Designing a nanobody against a CesT family chaperone

A valine sits on a helix of this target, a greasy side chain with polar threonines, a glutamate and an asparagine nearby. The protein is a CesT family type III secretion system chaperone from Endozoicomonadaceae.

Target sequence: MSFKNLMHSFARQNNLEELDFRDNKYHLVLDDLVRLTCFQANGECYFHGILAPLPKDPSTREDLLVRLLKTSLALMQSQRVILCIEPDGLNLGLYLTRPLQGLDETMLTTALVEYVNGFEIFKKEVDRDGSQHHPGLMMLP

Starting nanobody: QVQLVETGGGLVQPGGSLRLSCTASGFDSSKNPMTWYRQAPGKQRELVAVITPIGDKTNYTDSVRGRFTISRDNTKNMVYLQMNSLKPEDTAVYYCNVNIRSSWGQGTQVTVSS

A model of the two together, with the target as the first chain:
Amino acid sequence: MSFKNLMHSFARQNNLEELDFRDNKYHLVLDDLVRLTCFQANGECYFHGILAPLPKDPSTREDLLVRLLKTSLALMQSQRVILCIEPDGLNLGLYLTRPLQGLDETMLTTALVEYVNGFEIFKKEVDRDGSQHHPGLMMLP
Amino acid sequence: QVQLVETGGGLVQPGGSLRLSCTASGFDSSKNPMTWYRQAPGKQRELVAVITPIGDKTNYTDSVRGRFTISRDNTKNMVYLQMNSLKPEDTAVYYCNVNIRSSWGQGTQVTVSS
Repeated sequence: MSFKNLMHSFARQNNLEELDFRDNKYHLVLDDLVRLTCFQANGECYFHGILAPLPKDPSTREDLLVRLLKTSLALMQSQRVILCIEPDGLNLGLYLTRPLQGLDETMLTTALVEYVNGFEIFKKEVDRDGSQHHPGLMMLP
Repeated sequence: QVQLVETGGGLVQPGGSLRLSCTASGFDSSKNPMTWYRQAPGKQRELVAVITPIGDKTNYTDSVRGRFTISRDNTKNMVYLQMNSLKPEDTAVYYCNVNIRSSWGQGTQVTVSS
């Protein structure tokens, strides 16, 4: 199945609106919260999105990066998402990849579910650190 | 407006079986993929199983493959998770979810006592 045909089948299966294809990537917006792209390169399918800007304060940035790396390790067994600093050096990105060979729309849906779940977990971790002043209060859904 | 209600959890011995049910309302579930997740205390929520809208294809996380079976009955607007050969590590609150959206029910507790 061509990647284009796979993406259209995938979008239909997940009730996604018309696909926005530009810059060789499919742009998706989920629940007005998760903005991501889906594209192919080197025999792989990629999901990618911007998680958050890096804090400008070096101490805050270091503390956040340490916590996010620990979270990344904790997710490695079940959600294979990859946390990165973007090439601009200003933003945190989140990636997930799958081999294109043998990939169908149900497997791609499973990968998207994994990506979104990982994104939400990392986003909560980013938001938890943003206060620096709420060490004793934890609000969980 | 989407509502999801999970039932069928309980206390079971290792090696036992449970069947979870998810009742969907406020939408036509037959047009949506459905997903089961679980979250153990102190751990991150993880995917368990996915089923296509018509039920012809399924996928599972590796830790449950061969033991759990997701199914659906579109005439009843229901999704099921048959859990066999249960292990203590399967202890968690189990949730169903419609599509890939962030719409969650209360979940149903599964406890596998050793």

That valine is Val113, and the nanobody starts out touching it with Tyr37, Leu47 and Ile100. Numbering runs sequentially along each chain, without an antibody scheme. Every structure and binding change here is computed, not measured. Each mutant is compared with the parent, the best design so far.

What does K31N+S102A do? In the nanobody's CDR1 loop, Lys31 makes a backbone hydrogen bond to target Asn15, while Ser102 in CDR3 grazes target Asp31 and Glu120.

Result: The mutant is predicted to bind worse. It has no reliable pose, so contacts cannot explain the loss.

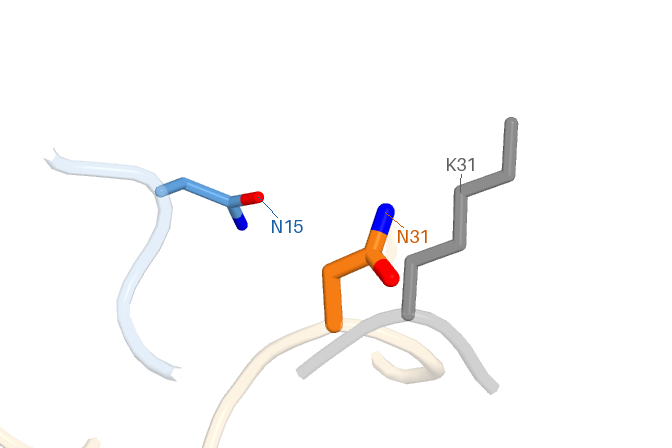
K31N beside target Asn15, with the old side chain gray, the new one orange and the target's residues blue. Each close-up shows one of several predicted models, with close polar atoms joined by dashes; the text follows the consensus of the predictions, so the two can differ.

How about I54V+N99L? Ile54 in CDR2 has no lasting target contact, and Asn99 in CDR3 only brushes target Asn14.

Result: Predicted binding is far better, and this becomes the parent. Leu99 packs against target Leu112 and Val113, while Val54 stays unengaged. Nanobody Thr35 gains Val113, Ile100 leaves Leu112, and Arg101 trades packing on target Asp31 for a salt bridge with Glu120. Covering the hydrophobic patch with leucine is the likely benefit, though the swaps come together.

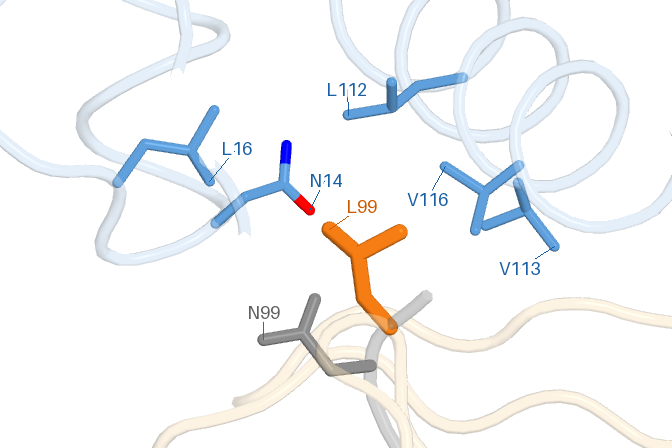
N99L among target Asn14, Leu112, Val113 and Val116.

What happens with I100P? Ile100 in CDR3 rests against target Leu30.

Result: It is predicted to bind worse. Proline still touches Leu30, so the cost may lie in how its ring constrains the backbone.

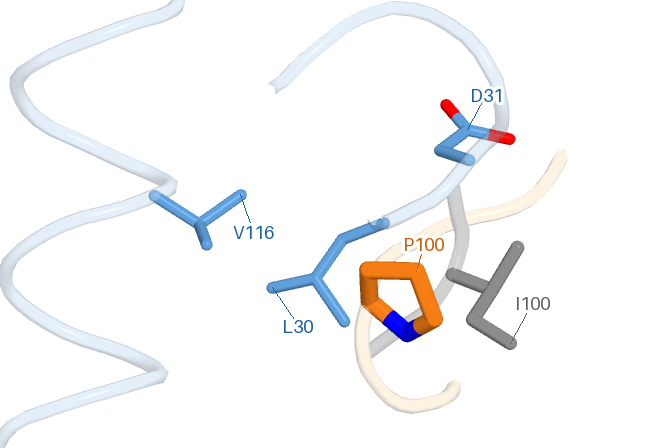
I100P near target Leu30, Asp31 and Val116.

And N59I+R101K? Asn59 in CDR2 packs against target Thr110 and hydrogen bonds to it, and Arg101 pairs with target Glu120.

Result: This pair is predicted to bind far worse, with no dependable pose. Isoleucine's side chain cannot hydrogen bond, and lysine keeps arginine's charge but not its geometry. Either could matter.

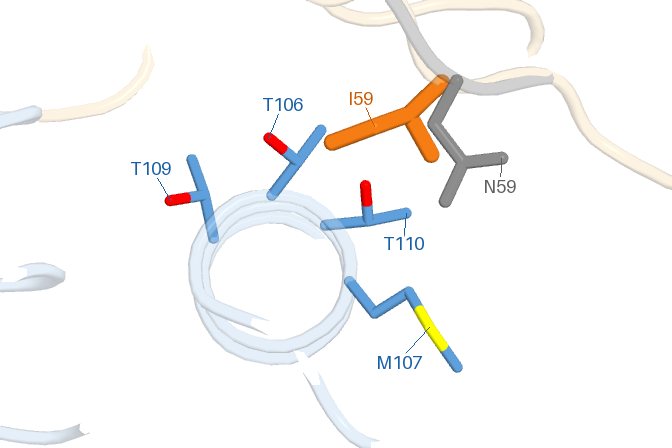
N59I with target Thr106, Met107, Thr109 and Thr110.

Does T58S change anything? Thr58 in CDR2 lies at the edge of the interface, just reaching target Thr106.

Result: The serine version is predicted to bind better and is carried forward. Its contact with Thr106 is equally faint, leaving the gain unexplained.

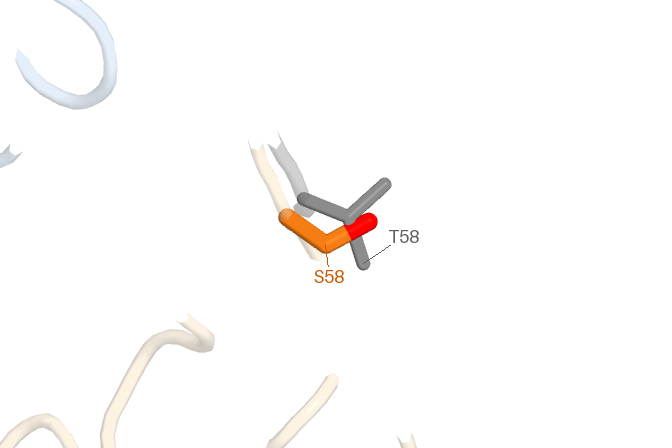
T58S, with no target residue near enough to draw.

What about P33D+T52Q? Pro33 in CDR1 sits against target Asn14 and Thr109, and Thr52 in CDR2 against target Gln13.

Result: Binding is predicted to be far worse, and no trustworthy pose emerges. A charged aspartate or a longer glutamine may fit poorly where compact residues sat.

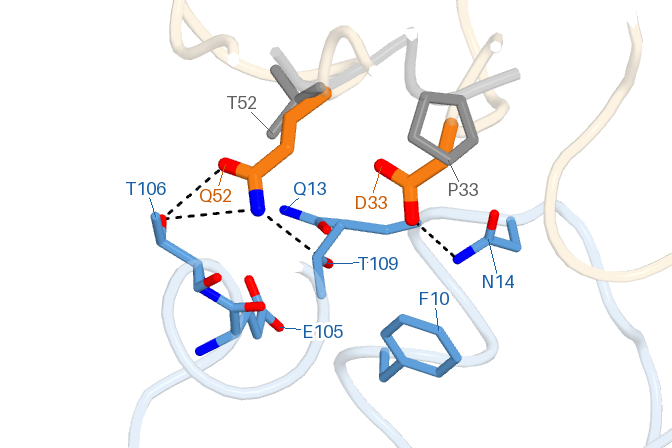
P33D+T52Q near target Gln13, Asn14 and Thr109.

How does L99F+I100H fare? Leu99 covers target Leu112 and Val113, and Ile100 now leans on target Asp31.

Result: The prediction is for worse binding. Phe99 keeps the patch and adds target Asn14, and His100 hydrogen bonds to Asp31. These contacts show no obvious defect, though the rings may be too bulky.

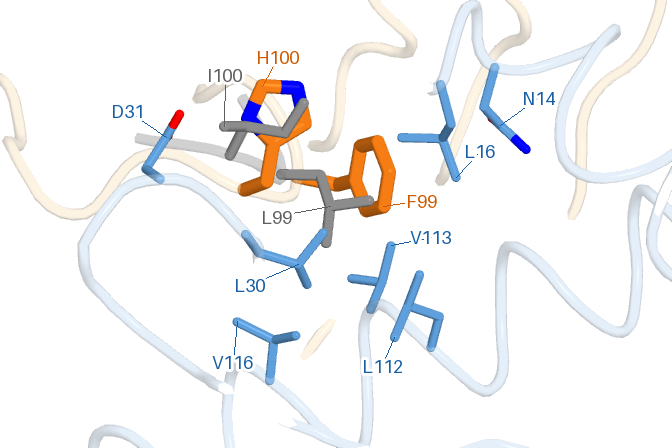
L99F+I100H with target Asn14, Asp31, Leu112 and Val113.

What follows from S58G+L99D? Ser58 skims target Thr106, while Leu99 lies on target Leu112 and Val113.

Result: The mutant is predicted to bind far worse and cannot be placed with confidence. Burying a carboxylate against hydrocarbon side chains is costly, making Asp99 the likelier cause, although glycine could also loosen CDR2.

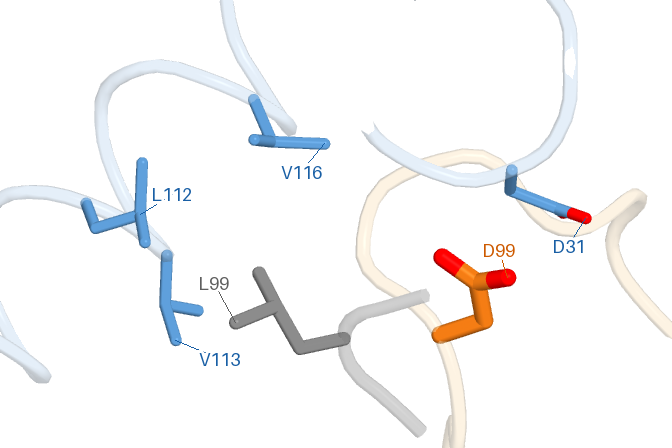
L99D with target Asp31, Leu112, Val113 and Val116.

What of L99N+S102G? This restores the original asparagine in place of the leucine on target Leu112 and Val113, and trims Ser102, which grazes target Glu120.

Result: Modelled binding is far worse. Asn99 only brushes target Asn14 and Val113, Gly102 has no steady partner, and nanobody Pro53 loses target Gln13. Despite the accompanying swap, this supports the idea that position 99 needs a hydrophobic side chain.

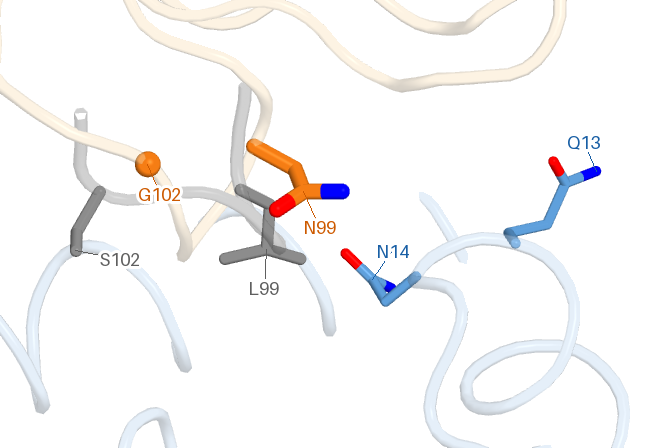
L99N+S102G with target Gln13 and Asn14.

What does P33G do on its own? The proline ring rests on target Asn14 and Thr109.

Result: It is predicted to bind far worse, and the pose shifts. Gly33 forms a backbone hydrogen bond with target Gln13, and nanobody Val50 and Leu99 find extra packing. However, nanobody Lys31, Thr35 and Tyr37 lose their contacts with target Asn15, Val113 and Asn117, respectively. Proline probably helps seat the wider interface.

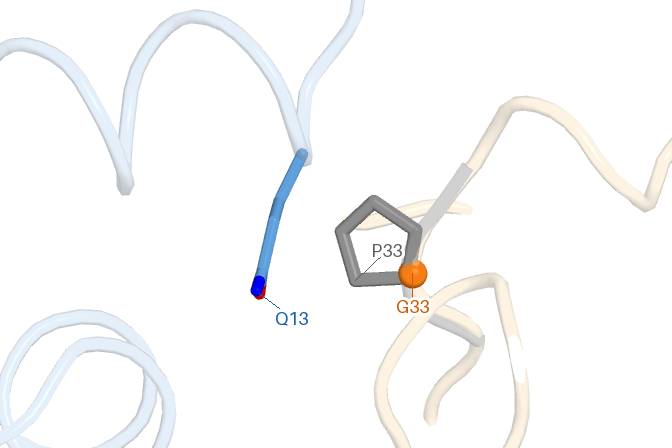
P33G beside target Gln13.

How about P53S? This CDR2 proline lies against target Gln13.

Result: Far worse binding is predicted. Serine hardly reaches Gln13, and nanobody Leu47 loses target Thr110. The ring may supply both packing and a useful loop shape.

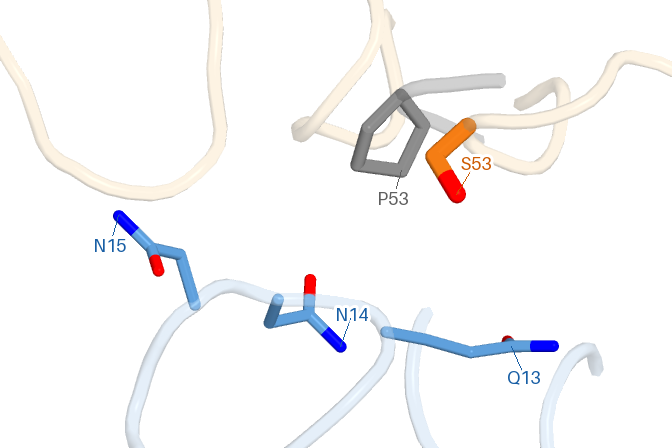
P53S near target Gln13, Asn14 and Asn15.

And V50N+K57Y, both in CDR2? Val50 touches target Thr110 and Val113, and Lys57 forms a salt bridge with target Glu105.

Result: The pair is predicted to bind far worse, without a reliable pose. Placing a polar amide beside Val113 and removing the salt bridge are both plausible costs.

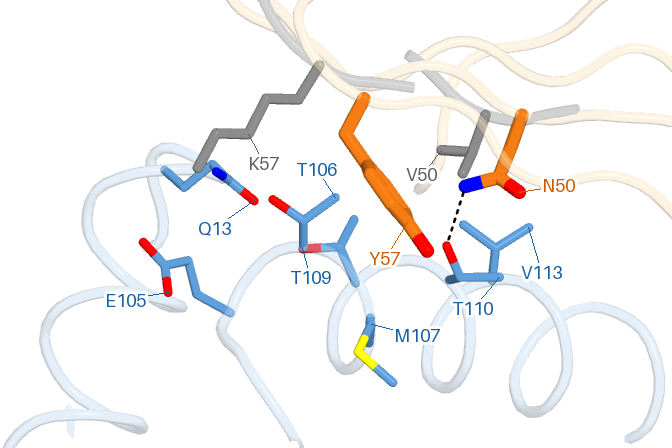
V50N+K57Y with target Glu105, Thr110 and Val113.

What happens with G55N+I100G? Gly55 in CDR2 has no consistent target contact, and Ile100 presses on target Asp31.

Result: This mutant is predicted to bind better and becomes the parent. Asn55 has no steady partner, and Gly100 only skims target Leu30, Asp31 and Leu33. Nanobody Thr52, Pro53 and Val54 gain packing on target Thr109, Asn14 and Gln13, respectively, while Leu47 leaves target Thr110 and Val113. CDR2 seems to settle closer, and either swap could be responsible.

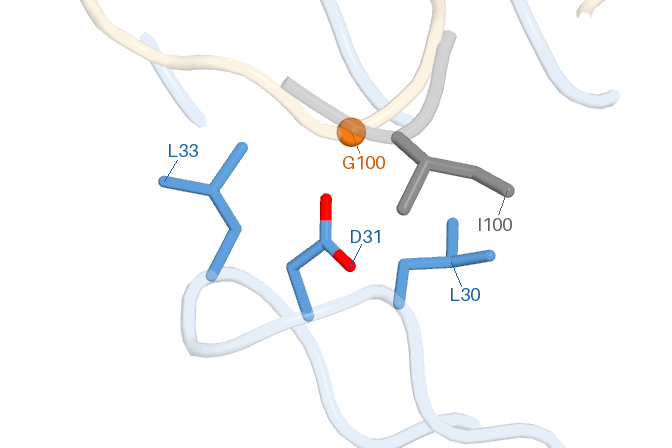
I100G near target Leu30, Asp31 and Leu33.

What does S102E do? In this parent, Ser102 touches target Leu33.

Result: Predicted binding gets worse. Glu102 lies against target Glu120, so repulsion between like charges is the likely reason. Nanobody Arg45 also loses its backbone hydrogen bond to target Asn117, although Tyr37 and Leu47 gain contacts with target Val113.

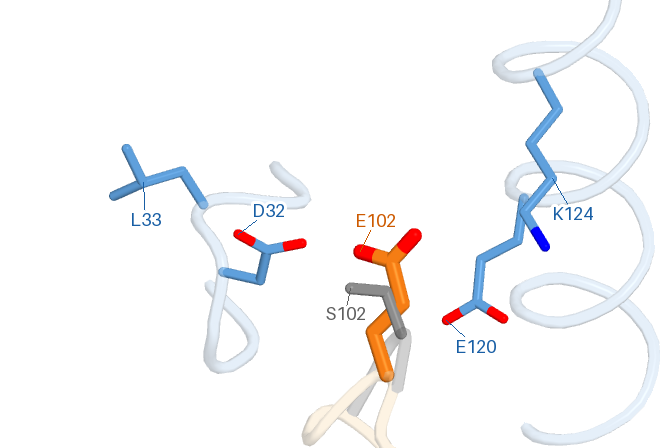
S102E with target Asp32, Leu33, Glu120 and Lys124.

How does P53I+L99M compare? Pro53 now meets target Asn14, and Leu99 spans target Leu112, Val113 and Val116.

Result: It is predicted to bind worse. Met99 covers the same patch, while Ile53 packs against target Gln13 and makes a backbone hydrogen bond to it. Nanobody Pro33 and Thr52 both lose target Thr109, which may be the cost.

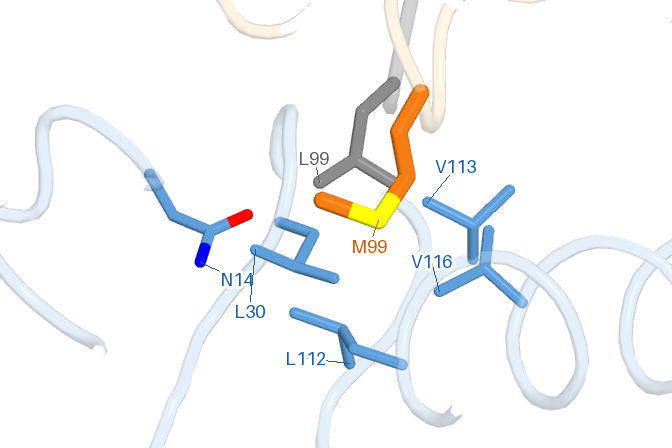
L99M among target Leu112, Val113 and Val116.

What about P53V alone, replacing the ring that rests on target Asn14?

Result: This too is predicted to bind worse. Valine keeps Asn14 and adds a backbone hydrogen bond with target Gln13, yet nanobody Pro33 and Thr52 again lose target Thr109, and Lys57 loses target Thr106. Together with the serine and isoleucine mutants, this suggests that proline's shape matters beyond its greasiness.

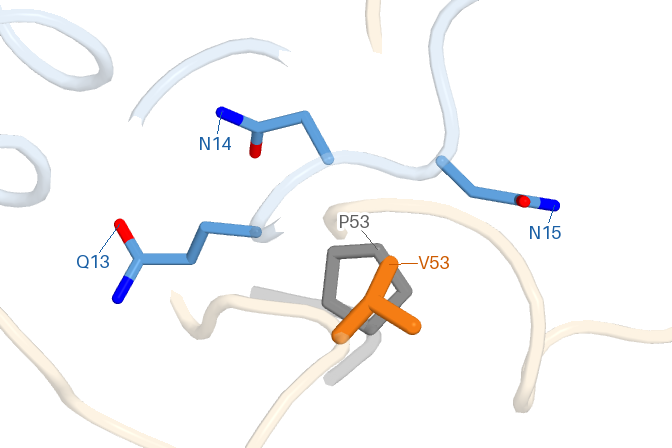
P53V beside target Gln13, Asn14 and Asn15.

What comes of V54M+R101Q? Val54 packs against target Gln13, their backbones hydrogen bonded, while Arg101 now only grazes target Asp31, Leu33 and Glu120.

Result: Worse binding is predicted. Met54 merely brushes target Arg12, Gln13 and Asn15, and Gln101 stays peripheral. The looser hold on Gln13 could explain it, as could losing a positive charge near acidic residues.

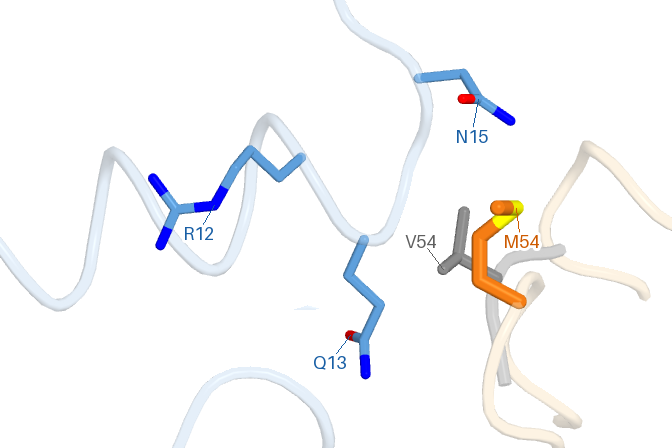
V54M near target Arg12, Gln13 and Asn15.

And K57S+L99I? Lys57 lies along target Thr106, and Leu99 covers target Leu112, Val113 and Val116.

Result: The mutant is predicted to bind worse. Both new residues keep those contacts, Ile99 adds target Leu30, and nanobody Leu47 regains Val113. But framework Arg45 loses its backbone hydrogen bond to target Asn117, and Glu46 leaves target Ser78, suggesting a less favorable fit of the framework.

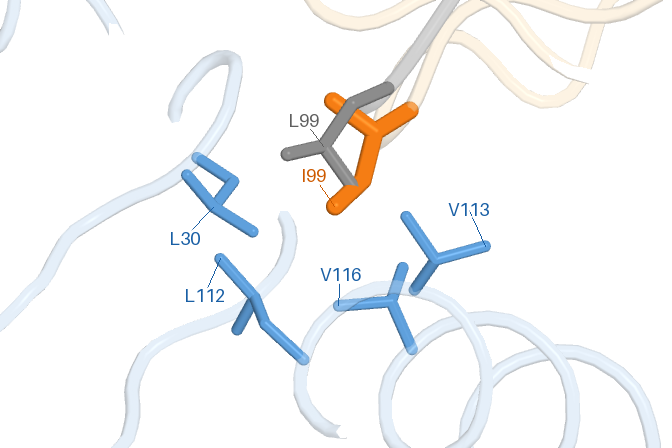
L99I with target Leu30, Leu112, Val113 and Val116.

The best design overall carries I54V+G55N+T58S+N99L+I100G. It is predicted to bind far better than the start, with a confidently modelled interface.

Final nanobody: QVQLVETGGGLVQPGGSLRLSCTASGFDSSKNPMTWYRQAPGKQRELVAVITPVNDKSNYTDSVRGRFTISRDNTKNMVYLQMNSLKPEDTAVYYCNVLGRSSWGQGTQVTVSS

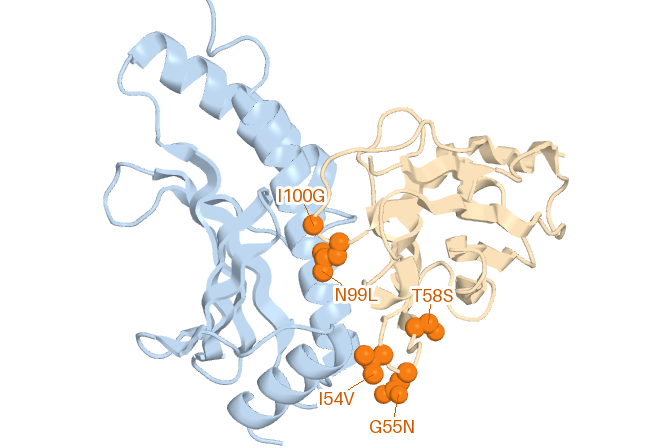
The final complex, with the target pale blue, the nanobody pale orange and side chains that differ from the start as orange spheres.

So what does this target want? The predictions favor hydrophobic cover for its Leu112, Val113 and Val116, supplied by leucine at nanobody position 99, with Thr35 and Tyr37 also against Val113. Mutants carrying phenylalanine, methionine or isoleucine at 99 fare worse, and those with asparagine or aspartate far worse, though each includes another swap.

Around that patch, the favored design keeps polar anchors: nanobody Arg45 to target Gln79, Asn117 and Glu120, Asn59 to target Thr110, and a backbone hydrogen bond from Lys31 to target Asn15. The predictions also favor prolines at 33 and 53, and the best design keeps compact Val50, Thr52 and Val54 against the target's Gln13, Thr109 and Thr110. Serine is preferred to threonine at 58, and glycine at 100 does well alongside Asn55.

The things to avoid, by these predictions, are polar groups on the hydrophobic patch, an acid at 102 facing target Glu120, proline at 100, and replacing either interface proline, even when the substitute gains a hydrogen bond.